# A helical minibinder on the strand edge of YyaB

The surface that this minibinder covers on YyaB, an uncharacterized protein from Bacillus subtilis, consists of neighbouring β-strands and the loops beside them. It offers exposed hydrophobic side chains, accessible backbone groups and a border rich in lysine. Every structure and binding effect described here is inferred by computation, and none has been measured.

Target sequence: MVYQTKRDVPVTLMIVFLILLIQADAIVPFVLGNMRVSGWIIFILLTLLNGLIIWSFIDLKYVLKEHHLIIKAGLIKHQIPYENIDKVVQKKKLWSGFRLIGSRHAITIYYQGGWGHAVISPQKSEEFIHKLKEKNSNIIIFTKSK

Starting binder, 87 residues: QHHHLYSSEEYFRKKSEIKAKLRALQGRNQDLQARKAANEARRAAAGGKDEEAFKKEEEALDEEEDEIDEILEELNEEDKELAALAQ

Backbone model:
């Protein structure tokens, strides 16, 4: 089962602004007339970084396999076995850890191993959480009204 | 260079203790969410009367929700510390 990410306007605008800032920074040496090899290397690296950011944001999805959850964004693929998932908390801002979100309205999945938690923003989050509980009935779910 | 590992019995005992605390906290959260839903239903049925009293109760419920979130965060940190010492 594949769940697409929520994408809201504020997060999308933040991503676009970040991309523009990175690209502007990559161009600064050339505006100042510095055409050294180091300037070109930095430009290429920052342009590649922007490409990966765009690809990751476009390819962001959450896949429920038989035995594990896959969080996929471009080249990034993170697998979390359902047996390792301890609890799911609906909406906590400012959480650290593994974050692949397209919306500020997110859920946090806590698991054993790796980063310890992942912040995701699936569409139909209530259905997604229900499917997780079906896969591992021992998952402790903290929901919030509204 | 090798990390000292806790015994399997000690790790699972502490992990079970944290899970018991989490389930108790989940019960508090479920009760809180039911009370929030009941307050909203009463507010809607009042048709705009006594808005100050409903807002005051809503603020009290939000404060309890913040307390639950703090306890949850503390338990999450304990769980991470346990996993780090066992790994």
């Amino acid at each position: 089962m594949v769940y697409q990410t929520k994408r809201d306007v504020p997060v999308t605008l933040m991503i676009v602004f970040l991309i523009l800032l990175i690209q502007a920074d990559a161009i600064v040496p050339f505006v100042l007339g510095n055409m050294r090899v180091s300037g070109w290397i930095i430009f290429i690296l920052l342009t590649l970084l922007n490409g990966l950011i765009i690809w990751s944001f476009i390819d962001l999805k959450y896949v429920l396999k038989e035995h594990h959850l896959i969080i996929k964004a471009g080249l990034i693929k993170h697998q979390i076995p359902y047996e390792n998932i301890d609890k799911v908390v609906q909406k906590k801002k400012l959480w650290s850890g593994f974050r692949l979100i397209g919306s500020r309205h997110a859920i946090t999945i806590y698991y054993q191993g790796g980063w310890g938690h992942a912040v995701i923003s699936p569409q139909k989050s209530e259905e997604f959480i229900h499917k997780l509980k079906e896969k591992n009935s021992n998952i402790i779910i903290f929901t919030k009204s509204k | 260079q090798h990390h000292h590992l806790y015994s399997s019995e000690e790790y699972f005992r502490k992990k079970s203790e944290i899970k018991a605390k989490l389930r108790a906290l989940q019960g508090r959260n479920q009760d809180l969410q039911a009370r929030k839903a009941a307050n909203e239903a009463r507010r809607a049925a009042a048709g705009g009367k006594d808005e100050e009293a409903f807002k005051k109760e809503e603020e009290a419920l939000d404060e309890e929700e913040d307390e639950i979130d703090e306890i949850l965060e503390e338990l999450n940190e304990e769980d991470k510390e346990l996993a780090a010492l066992a790994q």

The binder's first helix runs along target residues Ile140 to Ser145, while its second reaches target Lys87, Val89, Tyr110 and Lys144. Unless marked otherwise, residues numbered 86 or higher are the target's and the rest are the binder's. Each step mutates the baseline, meaning the best design so far, and is judged against it.

## The strand edge and its flanks

Step 1 combines R23Q, E73L and N76E. Arg23 rests on Ile140, Glu73 has no steady partner, and Asn76 hydrogen-bonds to Lys87 and Tyr110. The set is predicted to be harmless, and the baseline stands. Gln23 still meets Ile140, and Glu76 pairs with Lys91. Salt bridges form to Lys93 while the one to Asp86 disappears, so gains may offset losses.

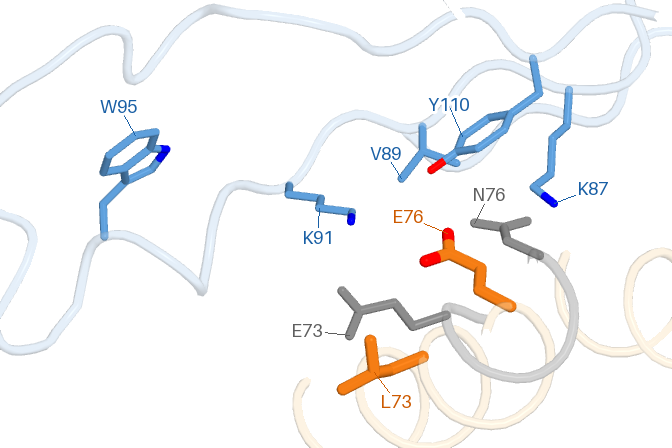
N76E and E73L near target Lys87, Lys91 and Tyr110, with old side chains gray, new ones orange and target residues blue. These views use one predicted model apiece and draw its polar contacts as dashes; the text goes by what most predictions agree on, which may be fewer bonds.

Step 2 makes R23W, Q26D and L72I. Arg23 touches Ile140; Gln26 lies across Ile140 and Phe142 and hydrogen-bonds to the Ile141 backbone; Leu72 covers Lys87, Val89 and Phe142. These mutations are predicted to be very harmful and are discarded. No reliable pose emerges. Aspartate may be too short to reach the backbone, though either companion mutation could be responsible.

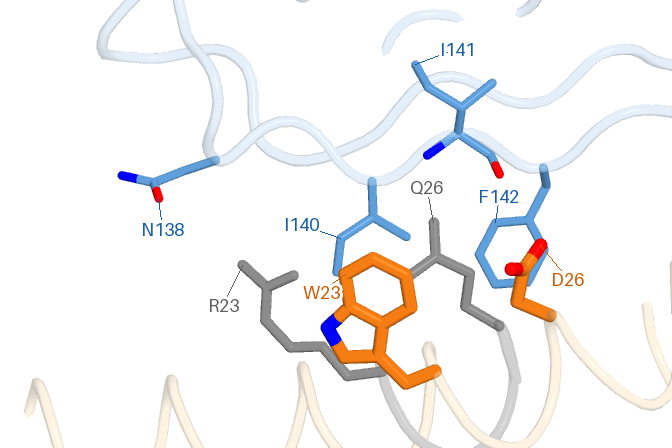
Q26D and R23W beside target Ile140, Ile141 and Phe142.

In step 3, R23L and Q26I replace the same two neighbours of Ile140, and Q33H replaces a glutamine that touches Lys144 and hydrogen-bonds to Ser145. The predicted effect is harmful, and the binder's placement becomes uncertain. One possible cost is that an isoleucine side chain cannot hydrogen-bond to Ile141.

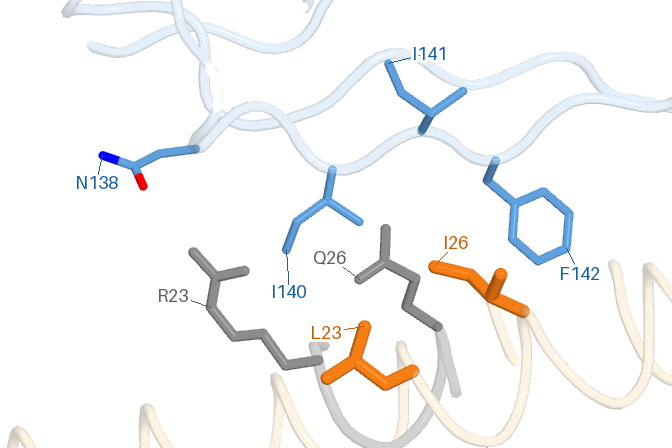
Q26I and R23L with target Ile140, Ile141 and Phe142.

Step 4 brings K19H, E65Y and L72F. Lys19 grazes Ile140, Glu65 pairs with Lys144, and Leu72 sits against Lys87, Val89 and Phe142. The trio is predicted to be neutral and is not kept. Phe72 retains leucine's partners, suggesting room for a ring. His19 meets Asp86 and Ile140, and Tyr65 meets Lys91 and Lys144, perhaps compensating for lost salt bridges.

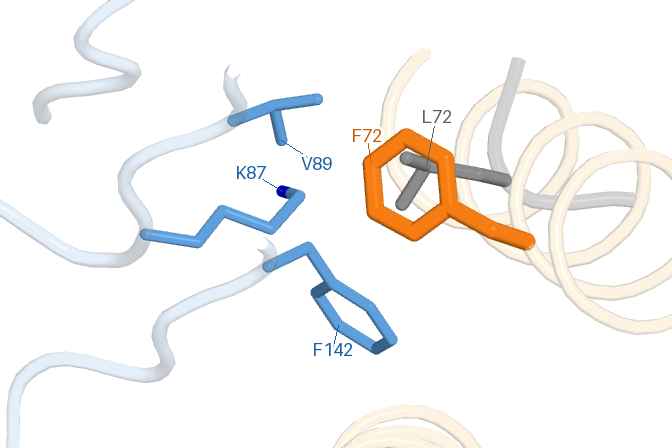
L72F against target Lys87, Val89 and Phe142.

Step 5 pairs K36I, at a lysine that brushes Ser145, with N76H, at the asparagine bonded to Lys87 and Tyr110. Predicted to be harmless, the pair leaves the baseline in place. Ile36 reaches Lys146, and His76 hydrogen-bonds to Lys87 and His117, apparently taking over asparagine's polar role.

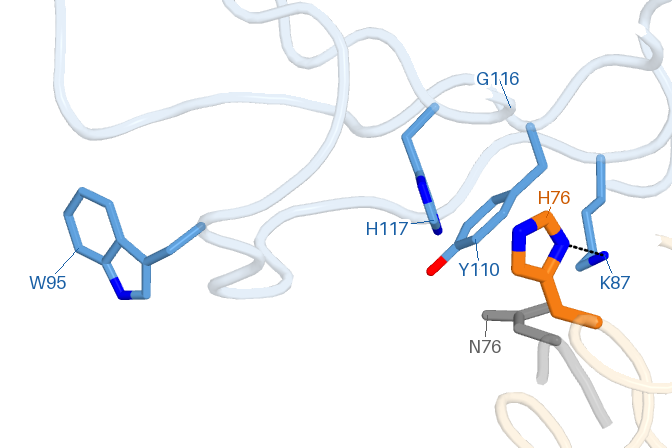
N76H among target Lys87, Tyr110 and His117.

## The hydrophobic patch and its charged border

Step 6 introduces L22K and D69R. Leu22 nestles among Lys87, Ile140 and Phe142, and Asp69 forms a salt bridge with Lys144. This change is predicted to be severely harmful. There is no dependable pose to inspect, but both mutations put positive charge near target lysines, and one also removes a hydrophobic contact.

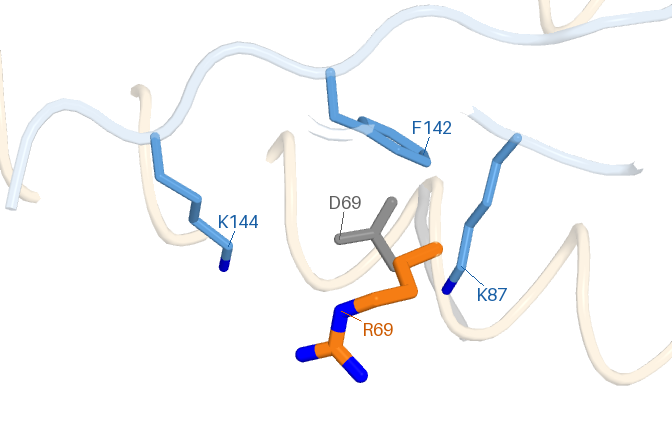
D69R near target Lys87, Phe142 and Lys144, with the old binder laid onto the new pose.

Step 7 applies K15G, K19V, Q33E and N76A. Lys15 pairs with Asp86, Lys19 skims Ile140, Gln33 bonds to Ser145, and Asn76 bonds to Lys87 and Tyr110. Together they are predicted to be harmful, with no well-defined docking. Lost polar contacts and a helix-weakening glycine are both plausible causes.

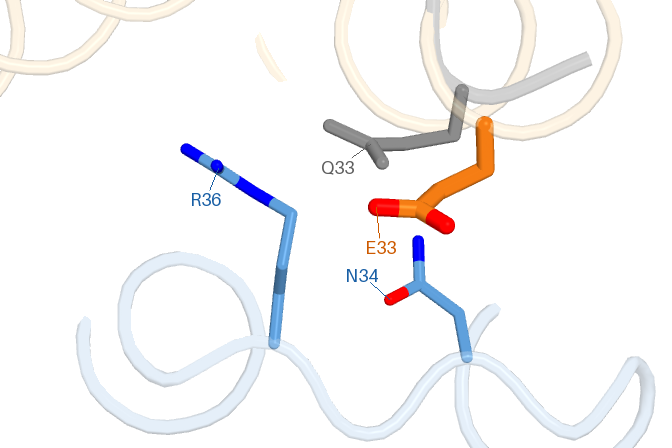
Q33E near target Asn34 and Arg36, with the old binder laid onto the new pose.

Step 8 makes F12M, Q26E and K36M. Phe12 has no steady contact, Gln26 spans Ile140 to Phe142, and Lys36 just reaches Ser145. The combination is predicted to be helpful and becomes the baseline. Glu26 keeps glutamine's packing and its bond to the Ile141 backbone, while Arg23 gains a bond to the Asn138 backbone. Neither methionine makes much contact. A more negative binder may suit this lysine-rich surface, but no single mutation can take the credit.

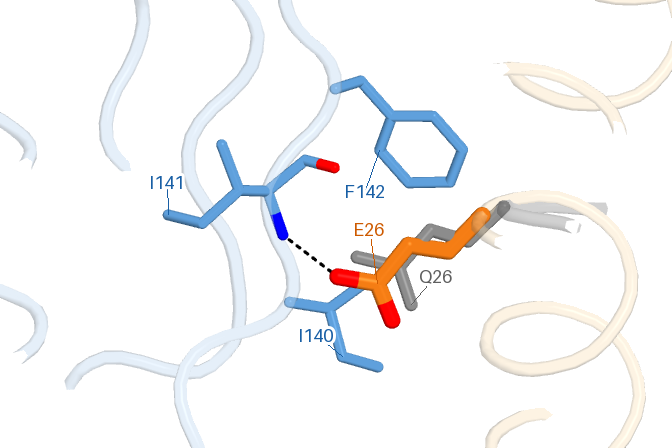
Q26E alongside target Ile140, Ile141 and Phe142.

In step 9, Q33M and D69N alter the glutamine bonded to Ser145 and the aspartate paired with Lys144. The prediction is that they are harmless, and neither is adopted here. Met33 lies against Thr143 and Asn69 against Lys144. New salt bridges, including one from Glu26 to Lys133, may balance the lost polar contacts.

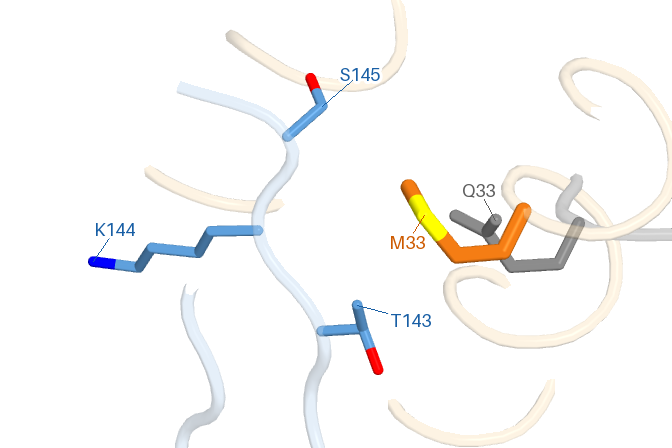
Q33M beside target Thr143, Lys144 and Ser145.

Step 10 tries L22Y and M36T. Leu22 contacts Lys87, Ile140 and Phe142, whereas Met36 only grazes Ser145 and Lys146. The pair is predicted to be harmful. Both new residues keep the same partners, so the contacts do not explain the decline. Tyrosine may simply fit the patch less well.

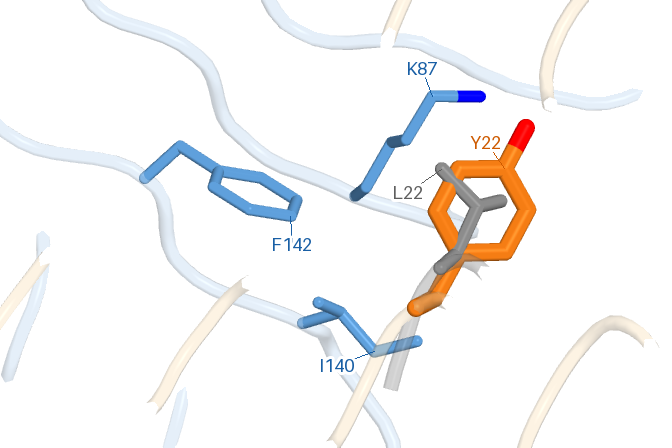
L22Y against target Lys87, Ile140 and Phe142.

Step 11 joins L22Y with R23W and L25W. Leu22 and Leu25 share Phe142, and Arg23 touches Ile140 and the Asn138 backbone. A strongly harmful effect is predicted, and the binder cannot be placed with confidence. Three large rings may crowd the helix away from the strand.

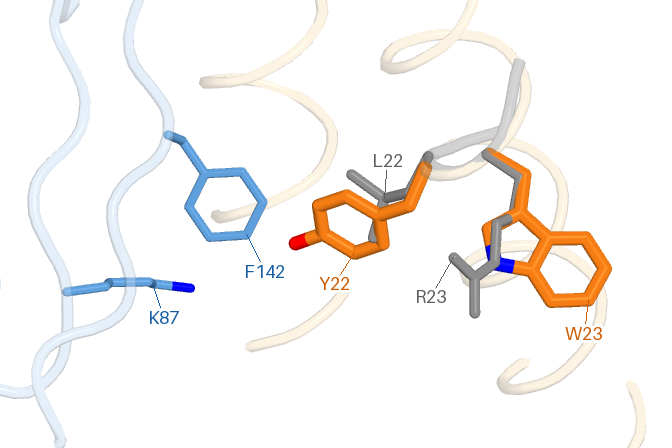
L22Y and R23W near target Lys87 and Phe142, with the old binder laid onto the new pose.

## The target's C-terminal tail

Step 12 consists of M12F, S16A and Q33M. Met12 and Ser16 lack steady partners, while Gln33 touches Lys144 and bonds to Ser145. The set is predicted to be harmful. Met33 touches both residues without hydrogen bonds. Since Q33M was tolerated in step 9, the mutations away from the interface may matter, though contacts cannot show how.

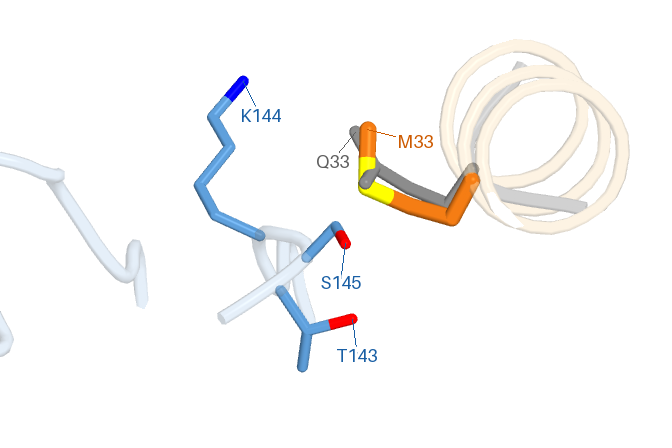
Q33M with target Thr143, Lys144 and Ser145.

Step 13 combines K19M, L32V, Q33M and E63A. Lys19 rests on Ile140, Gln33 bonds to Ser145, and Leu32 and Glu63 have no lasting contact. These are predicted to be slightly helpful, and all four enter the baseline. Met19 stays on Ile140, and Met33 lies along Lys144 and Ser145. Glu65 now hydrogen-bonds to Ser145, possibly making up for the lost glutamine.

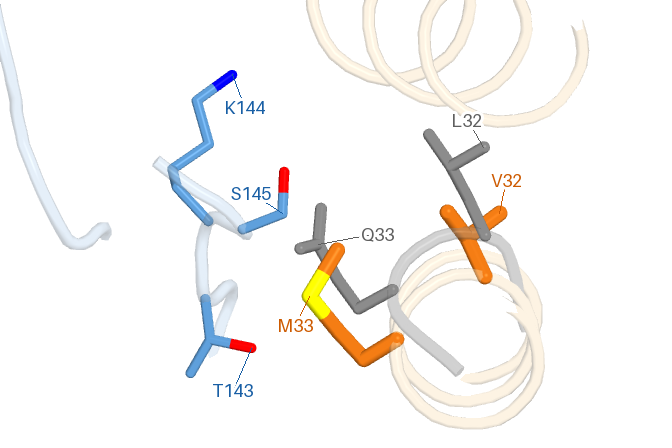
Q33M and L32V near target Thr143, Lys144 and Ser145.

Step 14 makes L25N, M33H and E65D. Leu25 leans on Phe142, Met33 on Lys144 and Ser145, and Glu65 bonds to Ser145. The result is predicted to be very harmful, even though His33 bonds to Ser145 and Asp65 pairs with Lys91 and Lys144. Asn25 remains against Phe142, where trading a hydrocarbon for an amide may cost more than exposed polar contacts repay.

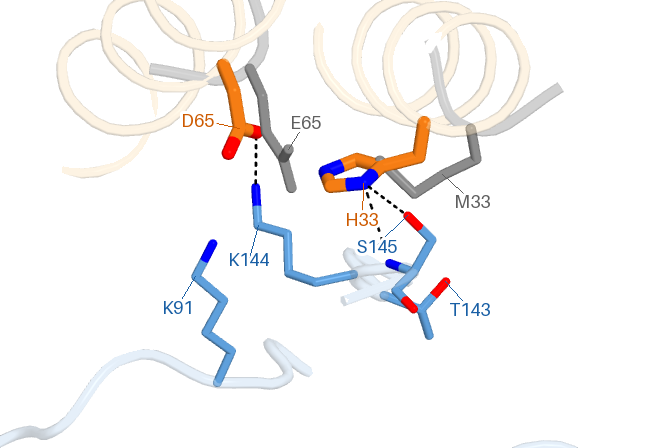
M33H and E65D among target Lys91, Lys144 and Ser145.

## Along the strand from Ile140 to Lys144

Step 15 brings L22E, L25I, D69E and N76A. Both leucines touch Phe142, Asp69 pairs with Lys144, and Asn76 contacts Lys87 and Tyr110. The group is predicted to be highly harmful and yields no trustworthy pose. Burying a charge at position 22 is a likely liability, as in step 6, although neither step isolates it.

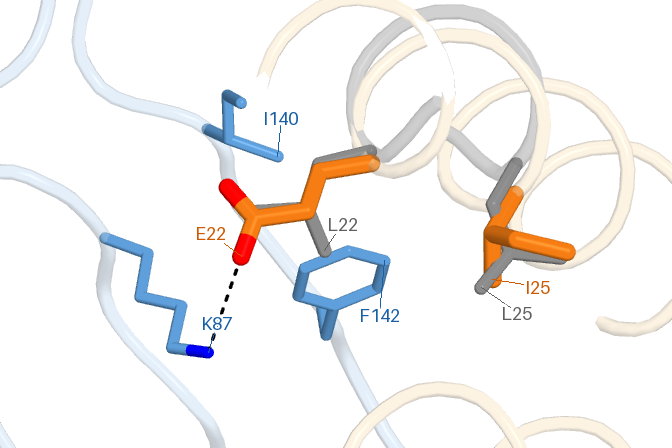
L22E and L25I by target Lys87, Ile140 and Phe142.

Step 16 pairs N29L with E73Q. Asn29 touches Phe142 and hydrogen-bonds to the Thr143 backbone, while Glu73 has no steady partner. The mutations are predicted to be very harmful, leaving the binding geometry unresolved. Suspicion falls on the lost backbone bond, because position 73 changed without apparent cost in step 1.

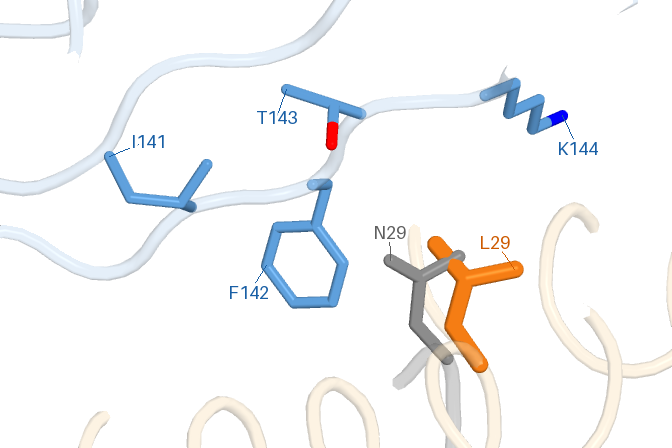
N29L beside target Phe142, Thr143 and Lys144.

Step 17 applies M19Y, L22V and R23L to three residues touching Ile140. Leu22 also meets Lys87 and Phe142, and Arg23 bonds to the Asn138 backbone. The predicted effect is severely harmful. Tyr19 and Leu23 still reach Ile140, but Val22 retains only Phe142, and the backbone bonds to Asn138, Ile141 and Ser145 vanish. Thinner packing may loosen the helix along the strand.

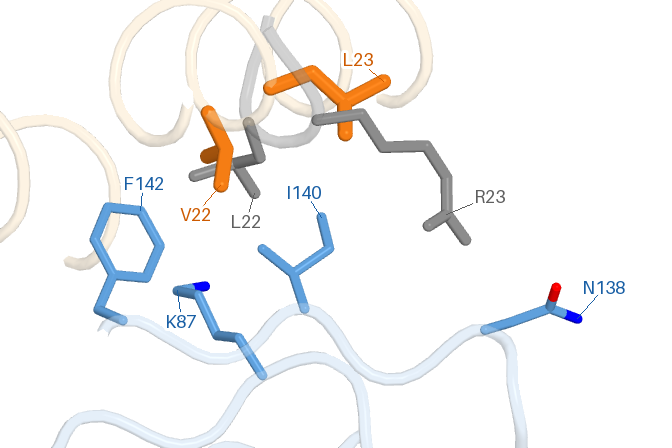
L22V and R23L with target Lys87, Asn138, Ile140 and Phe142.

Step 18 introduces D69N and L85N. Asp69 forms a salt bridge with Lys144, and binder Leu85 has no steady target contact. The pair is predicted to be helpful and is kept. Asn69 rests against Lys144, Asn85 remains free, and Asp62 and Asp66 engage Lys146. That hold on the tail may explain the gain, but D69N was part of a neutral pair in step 9, so its own share is unclear.

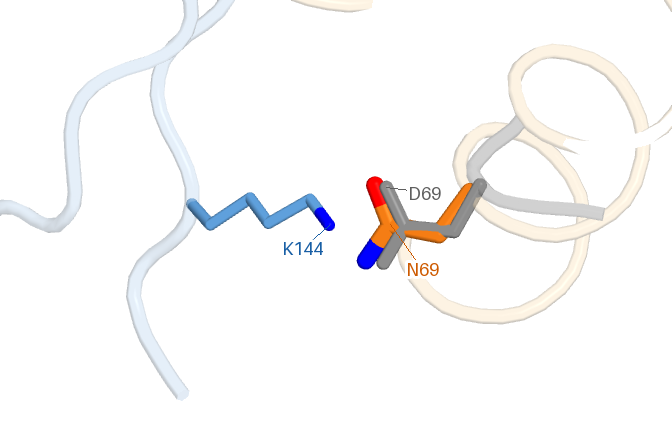
D69N next to target Lys144.

## The interface as a whole

The best design comes from step 18 and is predicted to bind far better than the start, with moderate confidence in its modelled interface. It carries F12M, K19M, Q26E, L32V, Q33M, K36M, E63A, D69N and L85N.

Final binder: QHHHLYSSEEYMRKKSEIMAKLRALEGRNQDVMARMAANEARRAAAGGKDEEAFKKEEEALDAEEDEINEILEELNEEDKELAANAQ

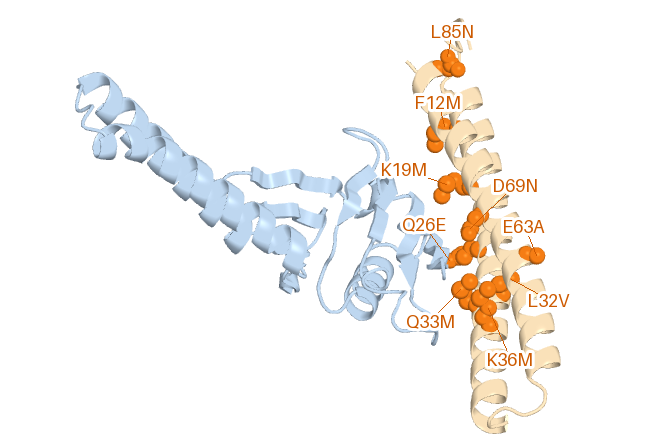
The final complex, with the target pale blue, the binder pale orange and side chains that differ from the start as orange spheres.

Because mutations came in groups, individual preferences remain inferences. The predictions favor a hydrophobic centre around target Phe142, with leucine at binder positions 22 and 25 and leucine or phenylalanine at 72. Beside it they favor polar side chains that reach the target backbone: Arg23 to Asn138, glutamate or glutamine at 26 to Ile141, and Asn29 to Thr143. The border is more permissive, with acidic or amide groups at 62, 65, 66 and 69 suiting the tail from Lys144 to Lys146, and a polar residue at 76.

The predictions disfavor charge or a change of size at 22, a polar or very bulky residue at 25, positive charge at 69, and side chains at 26 or 29 that give up their hydrogen bonds to the strand.